Researcher: The target is a HigA-family addiction module antidote protein from Azospira: MEKSGQPTQRNQAPSGPAGNGHLLDEISPGEILLEEFMKPSGLSRAELARRTGLSASLVSKIVSGNSSITSNSAAKLAGYFSTSPAMWLNLQREYRKRLARSQI

The starting antibody Fv, numbered sequentially along each chain, is: VH: EVQLVQSGAEVKKPGESLRISCKGSGYTFTSYSITWVRQMPGKGLEWMGRILARYSDTNYSPSFQGHVTISADKSISTAYLQWSSLKASDTAMYYCARLDRGYYPYMGYWGQGTLVTVSS VL: DIQMTQSPSSLSASVGDRVTITCRASQSIGKSLNWYQQKPGKAPKLLIYAASTLHSGVPSRFSGSGSGTDFTLTISSLQPEDFATYYCQQKDPLGLFTFGQGTKVEIK

A model of the two together, with the target as the first chain:
């Protein structure tokens, strides 16, 4: 995540040097959560936190890409949205791999 | 209008394989899960599992895990329920339904059902 | 492992009767409880979701109540087209679904 819009930040391999990255490599699991699950369901960050039992701070950090989806948050998201926990963990794992490659 | 159209009735023998289908139309197929429900003759409804086609993400009821395979083909907006080796106890009506994405998910749209008869 | 107990298994009633069907969960499910109607040879039809929200096009004689573990479907004045089997359905915290065993409403 980025601030509003997509200025400078998240990257995917094979990203180029500093500031480089293309959209698919930079789409975090939190952006998928926001755009494909929360918005179509009319859920605010605060409402999702309340419904899942995750803290509002953690939900906000996940959505902005500033915290990982872990086994606990994956389970709660999966239970609420009727996905498997593996879907969220796989999205997080693939994102993490892309970030690691772009840092090299 | 949202529609789910299932493949036609099947008469099979034990040990045969089978794949039945559920084609969705009138909505973005990849954005909603398709769920499968079994109803044995004279019995109630049993949730079997679901697939979210965009991510090929599946959940199964513990009663059906390992006994059936749920899959989808996004290019033709179709979900599948498959057995590798049918048993007589698989004789049932099978429904697909679309799982809504609201705060409390529900099955608002249903296919017409596919009757599967497995007899020697 | 949430168990759903739906009762009664069947009932006989006359047109105009008030009919009440209950569904109980072994653990709290909040408001994650839906009601479906099924007529012979037809697919189920959603009546009520989120315990008490009437689905579009469903007659107002149907109502749902409850939260937590105890839920009720009420038909305030039974009509000839209401003779059917009714199922509750829950979603558990893992996002898995379970139907109740059904309640058959028959003409007396």
């Amino acid at each position: 995540m980025e601030k509003s819009g997509q200025p400078t930040q998240r990257n995917q391999a094979p990203s180029g040097p500093a500031g480089n990255g293309h959209l698919l490599d930079e789409i975090s699991p939190g952006e998928i959560l926001l755009e494909e699950f929360m918005k179509p369901s009319g859920l605010s960050r605060a409402e999702l936190a309340r419904r899942t039992g995750l803290s509002a701070s953690l939900v906000s950090k996940i959505v902005s890409g500033n915290s990982s989806i872990t086994s606990n948050s994956a389970a709660k998201l999966a239970g609420y949205f009727s996905t498997s926990p593996a879907m969220w963990l796989n999205l997080q794992r693939e994102y993490r791999k892309r970030l690691a490659r772009s840092q090299i | 209008e949202v529609q789910l159209v299932q493949s036609g009735a099947e008469v099979k023998k034990p040990g045969e394989s089978l794949r039945i289908s559920c084609k969705g139309s009138g909505y973005t197929f990849t954005s909603y899960s398709i769920t499968w429900v079994r109803q044995m003759p004279g019995k109630g409804l049993e949730w079997m599992g679901r697939i979210l086609a965009r991510y090929s993400d599946t959940n199964y009821s513990p009663s059906f895990q390992g006994h059936v395979t749920i899959s989808a083909d996004k290019s033709i907006s179709t979900a599948y329920l498959q057995w590798s080796s049918l048993k007589a106890s698989d004789t049932a009506m099978y429904y697909c339904a679309r799982l809504d994405r609201g705060y409390y998910p529900y099955m608002g749209y249903w296919g017409q059902g596919t009757l599967v008869t497995v007899s020697s | 492992d949430i168990q759903m107990t739906q009762s009664p298994s069947s009932l006989s009633a006359s047109v105009g009767d008030r009919v009440t069907i209950t569904c109980r969960a072994s653990q709290s499910i909040g408001k994650s409880l839906n009601w479906y109607q099924q007529k012979p040879g037809k697919a189920p039809k959603l009546l009520i979701y989120a315990a008490s929200t009437l689905h579009s096009g469903v007659p107002s004689r149907f109502s749902g109540s409850g939260s937590g573990t105890d839920f009720t479907l009420t038909i305030s004045s039974l009509q000839p087209e209401d003779f059917a089997t009714y199922y509750c359905q829950q979603k558990d915290p893992l996002g898995l679904f379970t139907f109740g065993q059904g309640t058959k409403v028959e003409i007396k």

Modeller: All structures and effects on binding here are computed predictions, not measurements.

Researcher: The first trial makes light-chain H55->Q and K91->R. Do they improve binding?

Modeller: No, a large regression is predicted, with no reliable docking. Light-chain K91 donates hydrogen bonds to the backbone of target G79 and Y80, while H55 has no steady contact. Arginine's broader tip may not fit where lysine's does.

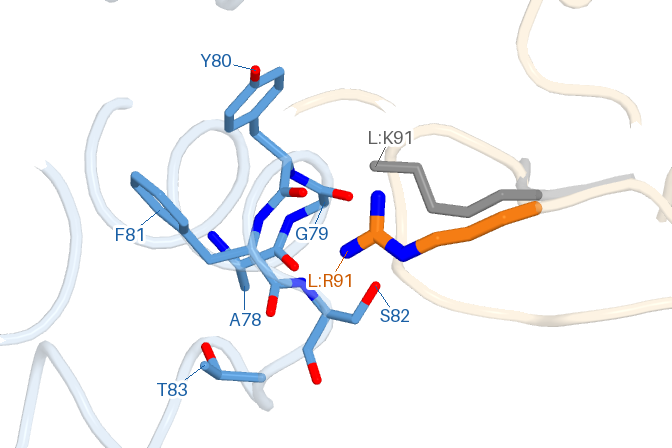
Light-chain K91->R laid onto the parent's pose near target G79, Y80 and S82, with the old side chain gray, the new orange and the target blue. Only one of the repeated predictions is pictured each time, with dashes for its possible hydrogen bonds; a bond that most other predictions lack is treated as absent in the text.

Researcher: What affinity change is expected from heavy-chain Y55->F and M107->F with light-chain H55->Q and L94->Y?

Modeller: An increase, so this becomes the parent. Heavy-chain position 55 gives up a hydrogen bond to target E36, keeps F37 and M87, and adds L91. That greasy patch plausibly suits a ring without a hydroxyl, though the four swaps share the credit. Light-chain Y94 only grazes the target, and the other two make no steady contact.

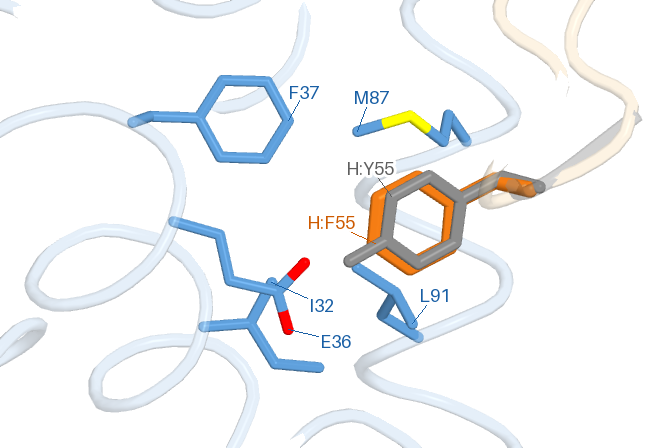
Heavy-chain Y55->F beside target E36, F37, M87 and L91.

Researcher: What consequence do heavy-chain L52->E, D57->N, N59->D and Y103->H have?

Modeller: Predicted binding weakens, and the pose shifts. Heavy-chain E52 takes over D57's hydrogen bonds to target S84 but gives up L52's packing on F37. Heavy-chain D59 loses the bond to target T83, and H103 leaves target R51. Relocating the carboxylate apparently does not make up for these losses.

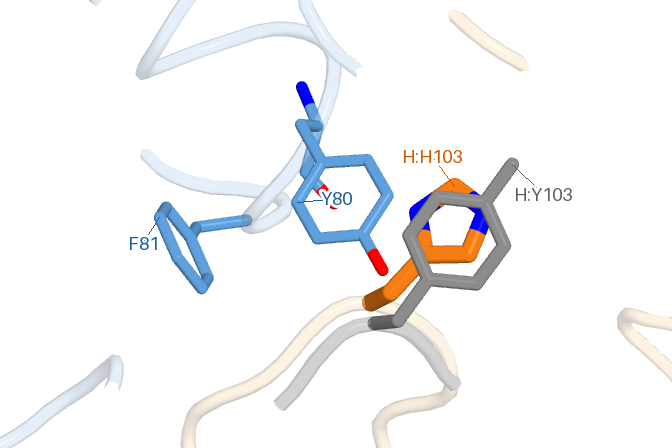
Heavy-chain Y103->H near target Y80 and F81, with the parent laid onto the new pose.

Researcher: Following heavy-chain R50->K, F55->L, D57->L and N59->G, how does the binder compare with the parent?

Modeller: It is predicted to bind far worse and finds no dependable pose. In the parent, heavy-chain R50, D57 and N59 hydrogen-bond to the target backbone at S82, S84 and T83. Leucine and glycine side chains cannot do that, and the ring at heavy-chain 55 goes too.

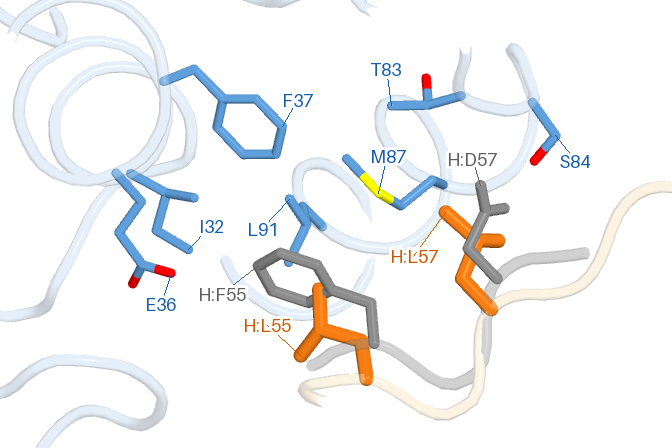
Heavy-chain D57->L and F55->L laid onto the parent's pose near target F37, S84 and M87.

Researcher: Are heavy-chain N59->W and light-chain G95->Q an improvement?

Modeller: No, the prediction is a severe regression, without a credible complex. Heavy-chain N59 bonds to the backbone of target T83, and light-chain G95 lies just against target G79 and S82. Both swaps add bulk where room may be scarce.

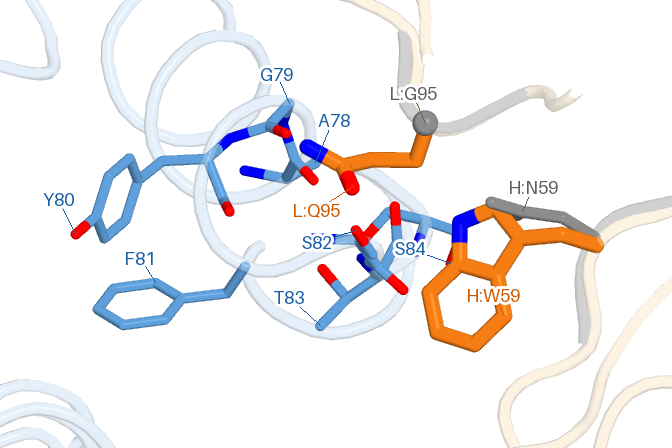
Heavy-chain N59->W and light-chain G95->Q laid onto the parent's pose near target G79, S82 and T83.

Researcher: What is expected of affinity with heavy-chain R101->L and G102->T?

Modeller: An increase, and both are carried forward. Heavy-chain R101 bonds to the backbone of target E36, whereas L101 packs against target F81 and bonds through its own backbone to S41. Heavy-chain T102 only brushes the target, while light-chain G95 and F97 gain contacts with target S82. Leucine on an aromatic ring may help, but neither swap is tested alone.

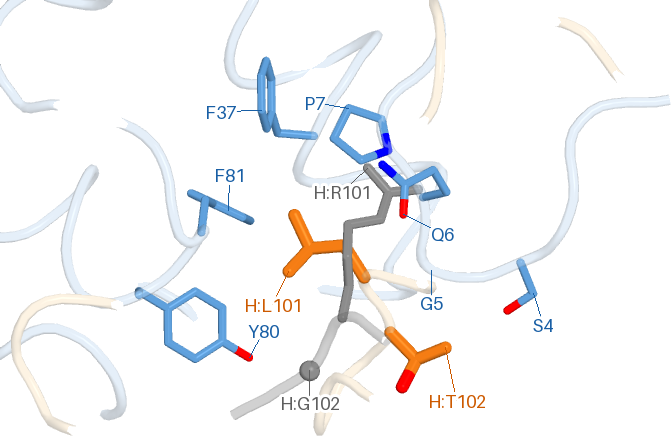
Heavy-chain R101->L and G102->T near target F37, Y80 and F81.

Researcher: What do heavy-chain Y32->G and F55->V do to binding?

Modeller: It becomes much weaker in the prediction, and the placement is uncertain. Heavy-chain Y32 has no steady contact, but F55 covers target F37, M87 and L91. Valine is probably too short to span them, and glycine may loosen CDR-H1.

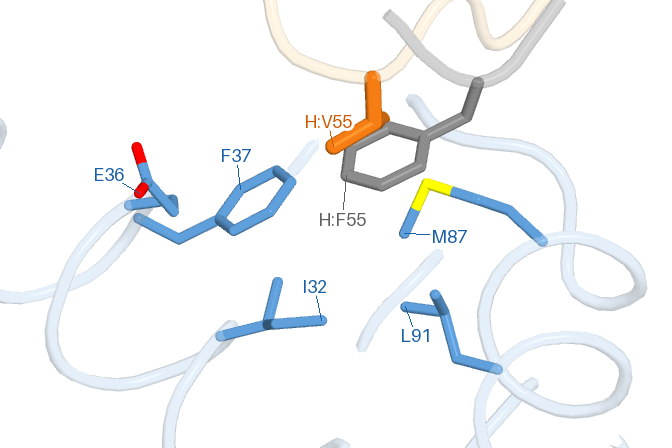
Heavy-chain F55->V beside target F37, M87 and L91.

Researcher: With heavy-chain R54->T and R98->Q, how does the binder compare?

Modeller: It is predicted to bind far worse, with no settled pose. Heavy-chain R54 forms a salt bridge with target E36 and rests on Q9, and threonine lacks both the charge and the reach. Heavy-chain R98 makes no steady contact but could support CDR-H3.

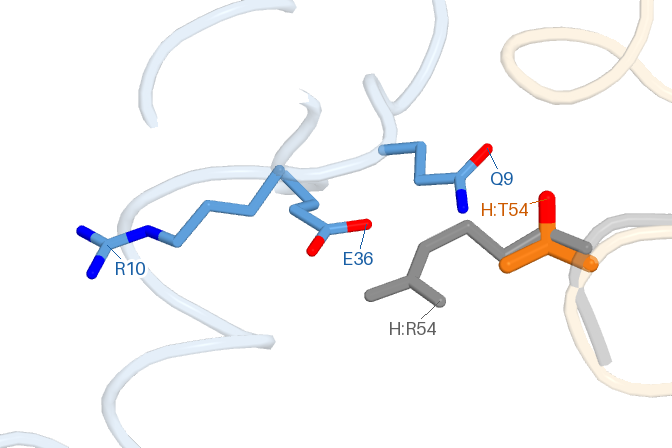
Heavy-chain R54->T laid onto the parent's pose near target Q9 and E36.

Researcher: Do heavy-chain R54->K, R98->V, L99->G and Y109->L improve binding?

Modeller: No, they bring a large predicted regression. Heavy-chain K54 keeps the salt bridge to target E36, so that alone is not enough. The pose shifts, and heavy-chain V98 and several other residues meet target P7, while heavy-chain L101 loses target S41 and F81. The swaps at the base of CDR-H3 may be reshaping the loop.

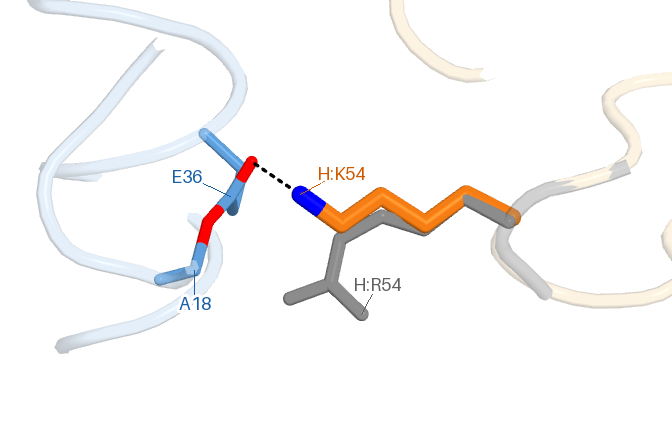
Heavy-chain R54->K near target E36, with the parent laid onto the new pose.

Researcher: What affinity change is expected for heavy-chain Y32->S and N59->Y?

Modeller: A large decrease, with no trustworthy docking. Heavy-chain N59 bonds to the backbone of target T83 and S84 in this parent, and tyrosine, like tryptophan, may be too big to substitute. The swap at heavy-chain 32 removes no steady contact but cannot be ruled out.

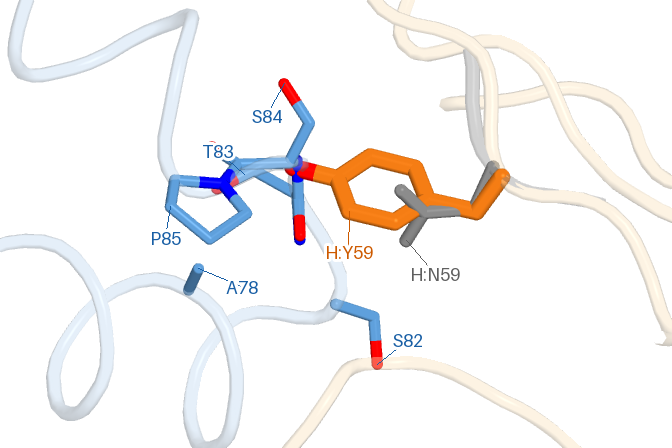
Heavy-chain N59->Y laid onto the parent's pose near target T83 and S84.

Researcher: What follows from heavy-chain D57->G, L99->S, Y103->F and Y104->R?

Modeller: Modelled binding becomes far weaker, and no clear pose emerges. Glycine removes heavy-chain D57's bonds to target S84, and phenylalanine lacks the hydroxyl for Y103's bond to target E47. Heavy-chain Y104 packs on and bonds to target R51, which could repel an arginine.

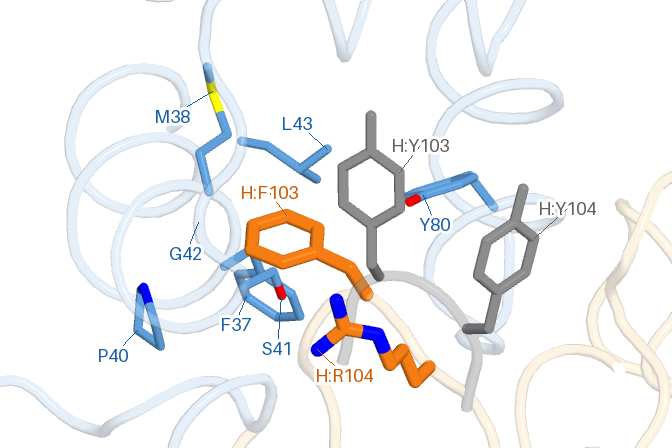
Heavy-chain Y103->F and Y104->R laid onto the parent's pose near target S41, L43 and Y80.

Researcher: How does the binder with heavy-chain D57->N and L99->Y compare with the parent?

Modeller: It is predicted to bind much worse, with an unresolved pose. Heavy-chain D57 bonds to both the backbone and side chain of target S84, and a neutral amide may accept those bonds less well. Alternatively, tyrosine could crowd target S82, which heavy-chain L99 just grazes.

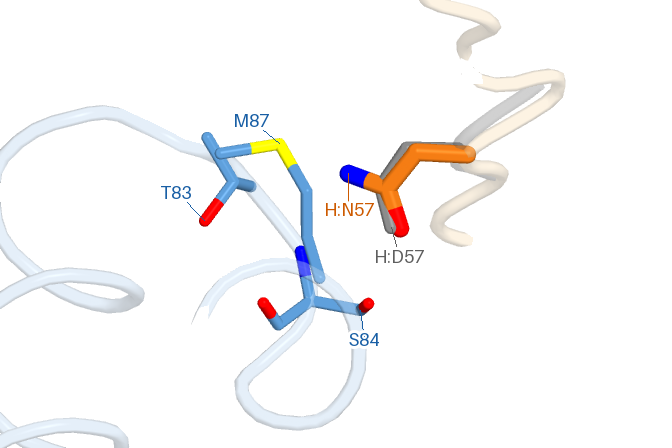
Heavy-chain D57->N laid onto the parent's pose near target T83, S84 and M87.

Researcher: Are heavy-chain T30->S and Y109->H with light-chain D92->K and Y94->Q an improvement?

Modeller: No, a regression is predicted. Light-chain Q94 gains packing on target P85, K92 loses a faint contact, and the heavy-chain swaps stay clear of the target. Elsewhere, heavy-chain N59 loses its bonds to target T83 and S84, for reasons the contacts do not reveal.

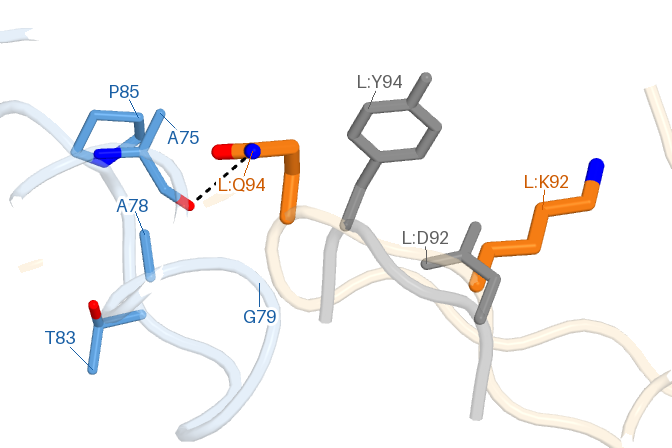
Light-chain Y94->Q and D92->K near target A78, G79 and P85.

Researcher: What is the expected affinity change for light-chain Y94->R and G95->R?

Modeller: A large decrease. Light-chain R95 packs on target A78, S82, T83 and P85 and bonds to T83, but G95's backbone bonds to target G79 and S82 are gone. Light-chain R94 makes no steady contact. Glycine's close approach may matter more than extra side-chain contacts.

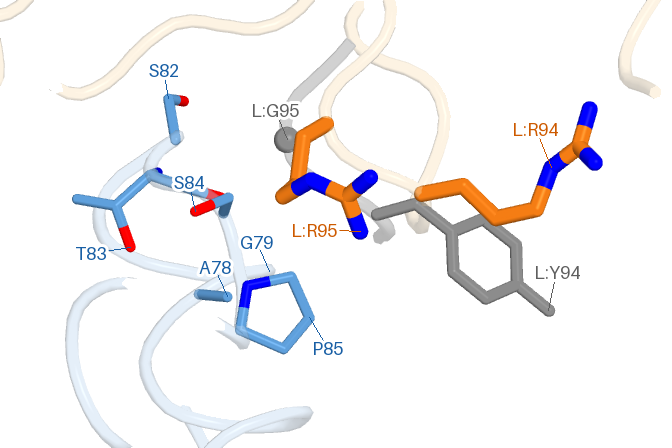
Light-chain G95->R and Y94->R near target A78, G79, S82, T83 and P85.

Researcher: What consequence do heavy-chain L101->Y and T102->G have?

Modeller: Predicted binding becomes weaker. Heavy-chain Y101 packs on target S41, Y80 and F81 but loses the backbone bond to S41, while G102 gains one to target Y80. The trade looks even, so the contacts do not explain the drop.

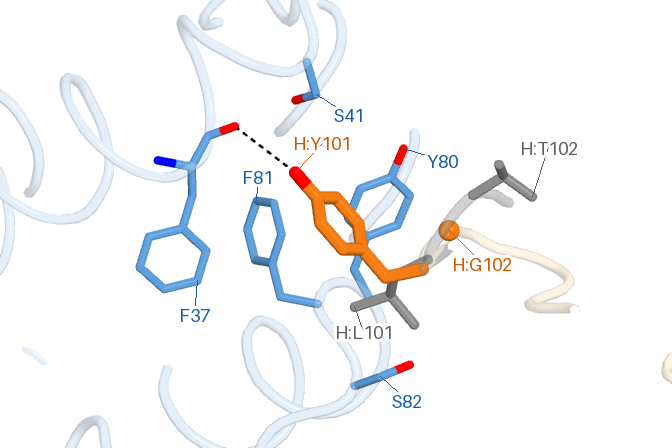
Heavy-chain L101->Y and T102->G near target S41, Y80 and F81, with the parent laid onto the new pose.

Researcher: Following heavy-chain R50->M and T102->M, how does the binder compare?

Modeller: It is predicted to bind worse. Heavy-chain M50 still rests on target S82 but cannot replace arginine's bond to its backbone, and M102 only skims target S41. The pose shifts, and heavy-chain N59 and Y103 lose bonds too, suggesting that R50 helps hold the alignment.

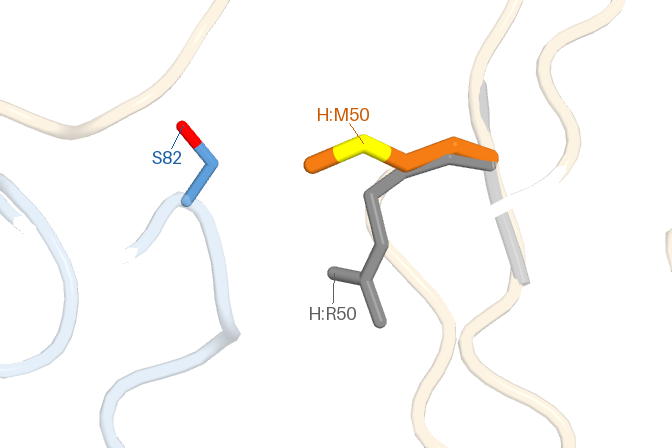
Heavy-chain R50->M near target S82, with the parent laid onto the new pose.

Researcher: Do heavy-chain Y32->N and P105->D improve binding?

Modeller: Yes, an improvement is predicted, and both are kept. Neither position has a steady target contact before or after. The pose shifts, and heavy-chain Y104 now packs on target Y80 and F81 and bonds to the backbone of F37, while heavy-chain L101 loses S41 and F81. Removing the neighbouring proline may free Y104 to settle there, though the swaps are not separated.

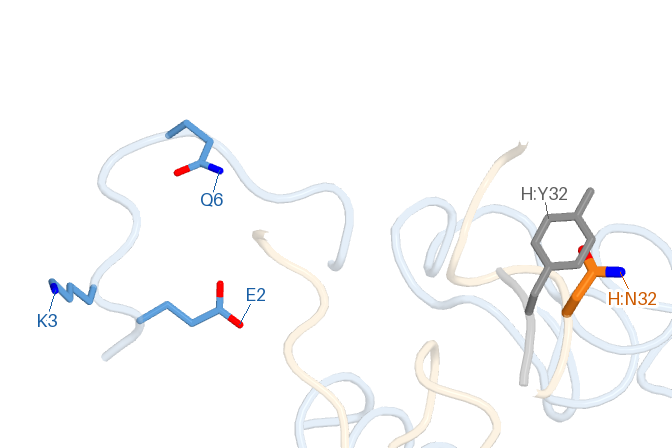
Heavy-chain Y32->N near target E2, K3 and Q6.

Researcher: Which design is best overall?

Modeller: That one, predicted to bind far better than the start and with a confidently modelled interface. It carries heavy-chain Y32->N, Y55->F, R101->L, G102->T, P105->D and M107->F, with light-chain H55->Q and L94->Y.

Its sequence is: VH: EVQLVQSGAEVKKPGESLRISCKGSGYTFTSNSITWVRQMPGKGLEWMGRILARFSDTNYSPSFQGHVTISADKSISTAYLQWSSLKASDTAMYYCARLDLTYYDYFGYWGQGTLVTVSS VL: DIQMTQSPSSLSASVGDRVTITCRASQSIGKSLNWYQQKPGKAPKLLIYAASTLQSGVPSRFSGSGSGTDFTLTISSLQPEDFATYYCQQKDPYGLFTFGQGTKVEIK

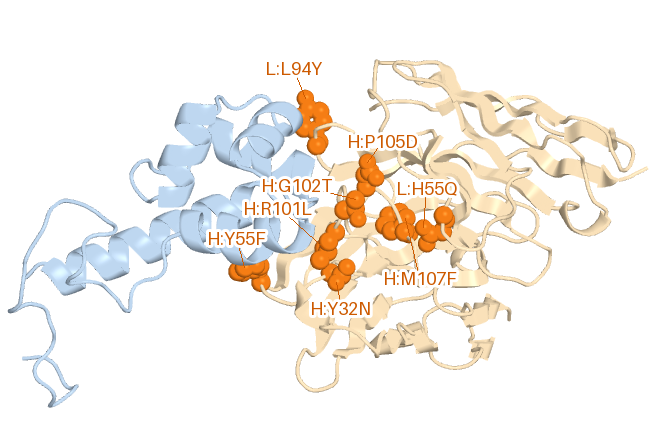
The final complex, with the target pale blue, the binder pale orange and side chains that differ from the start as orange spheres.

Researcher: What does this target want from a binder?

Modeller: The predictions favor polar partners for the target backbone from G79 to S84: light-chain K91 and heavy-chain R50, N59 and D57. They also favor aromatic rings on the hydrophobic surfaces, with heavy-chain F55 on target I32, F37, M87 and L91, and heavy-chain Y104 on target F37, Y80 and F81. Around these, heavy-chain L52 packs on target F37, heavy-chain Y103 on target R51 and light-chain F97 on target S82, while heavy-chain R54 offers a positive charge to target E36.

Since the swaps always come in groups, the warnings are inferences. The predictions disfavor bulk at heavy-chain 59 and light-chain 95, smaller aliphatic side chains at heavy-chain 55, and replacing the residues that hydrogen-bond to the target backbone, even with close relatives.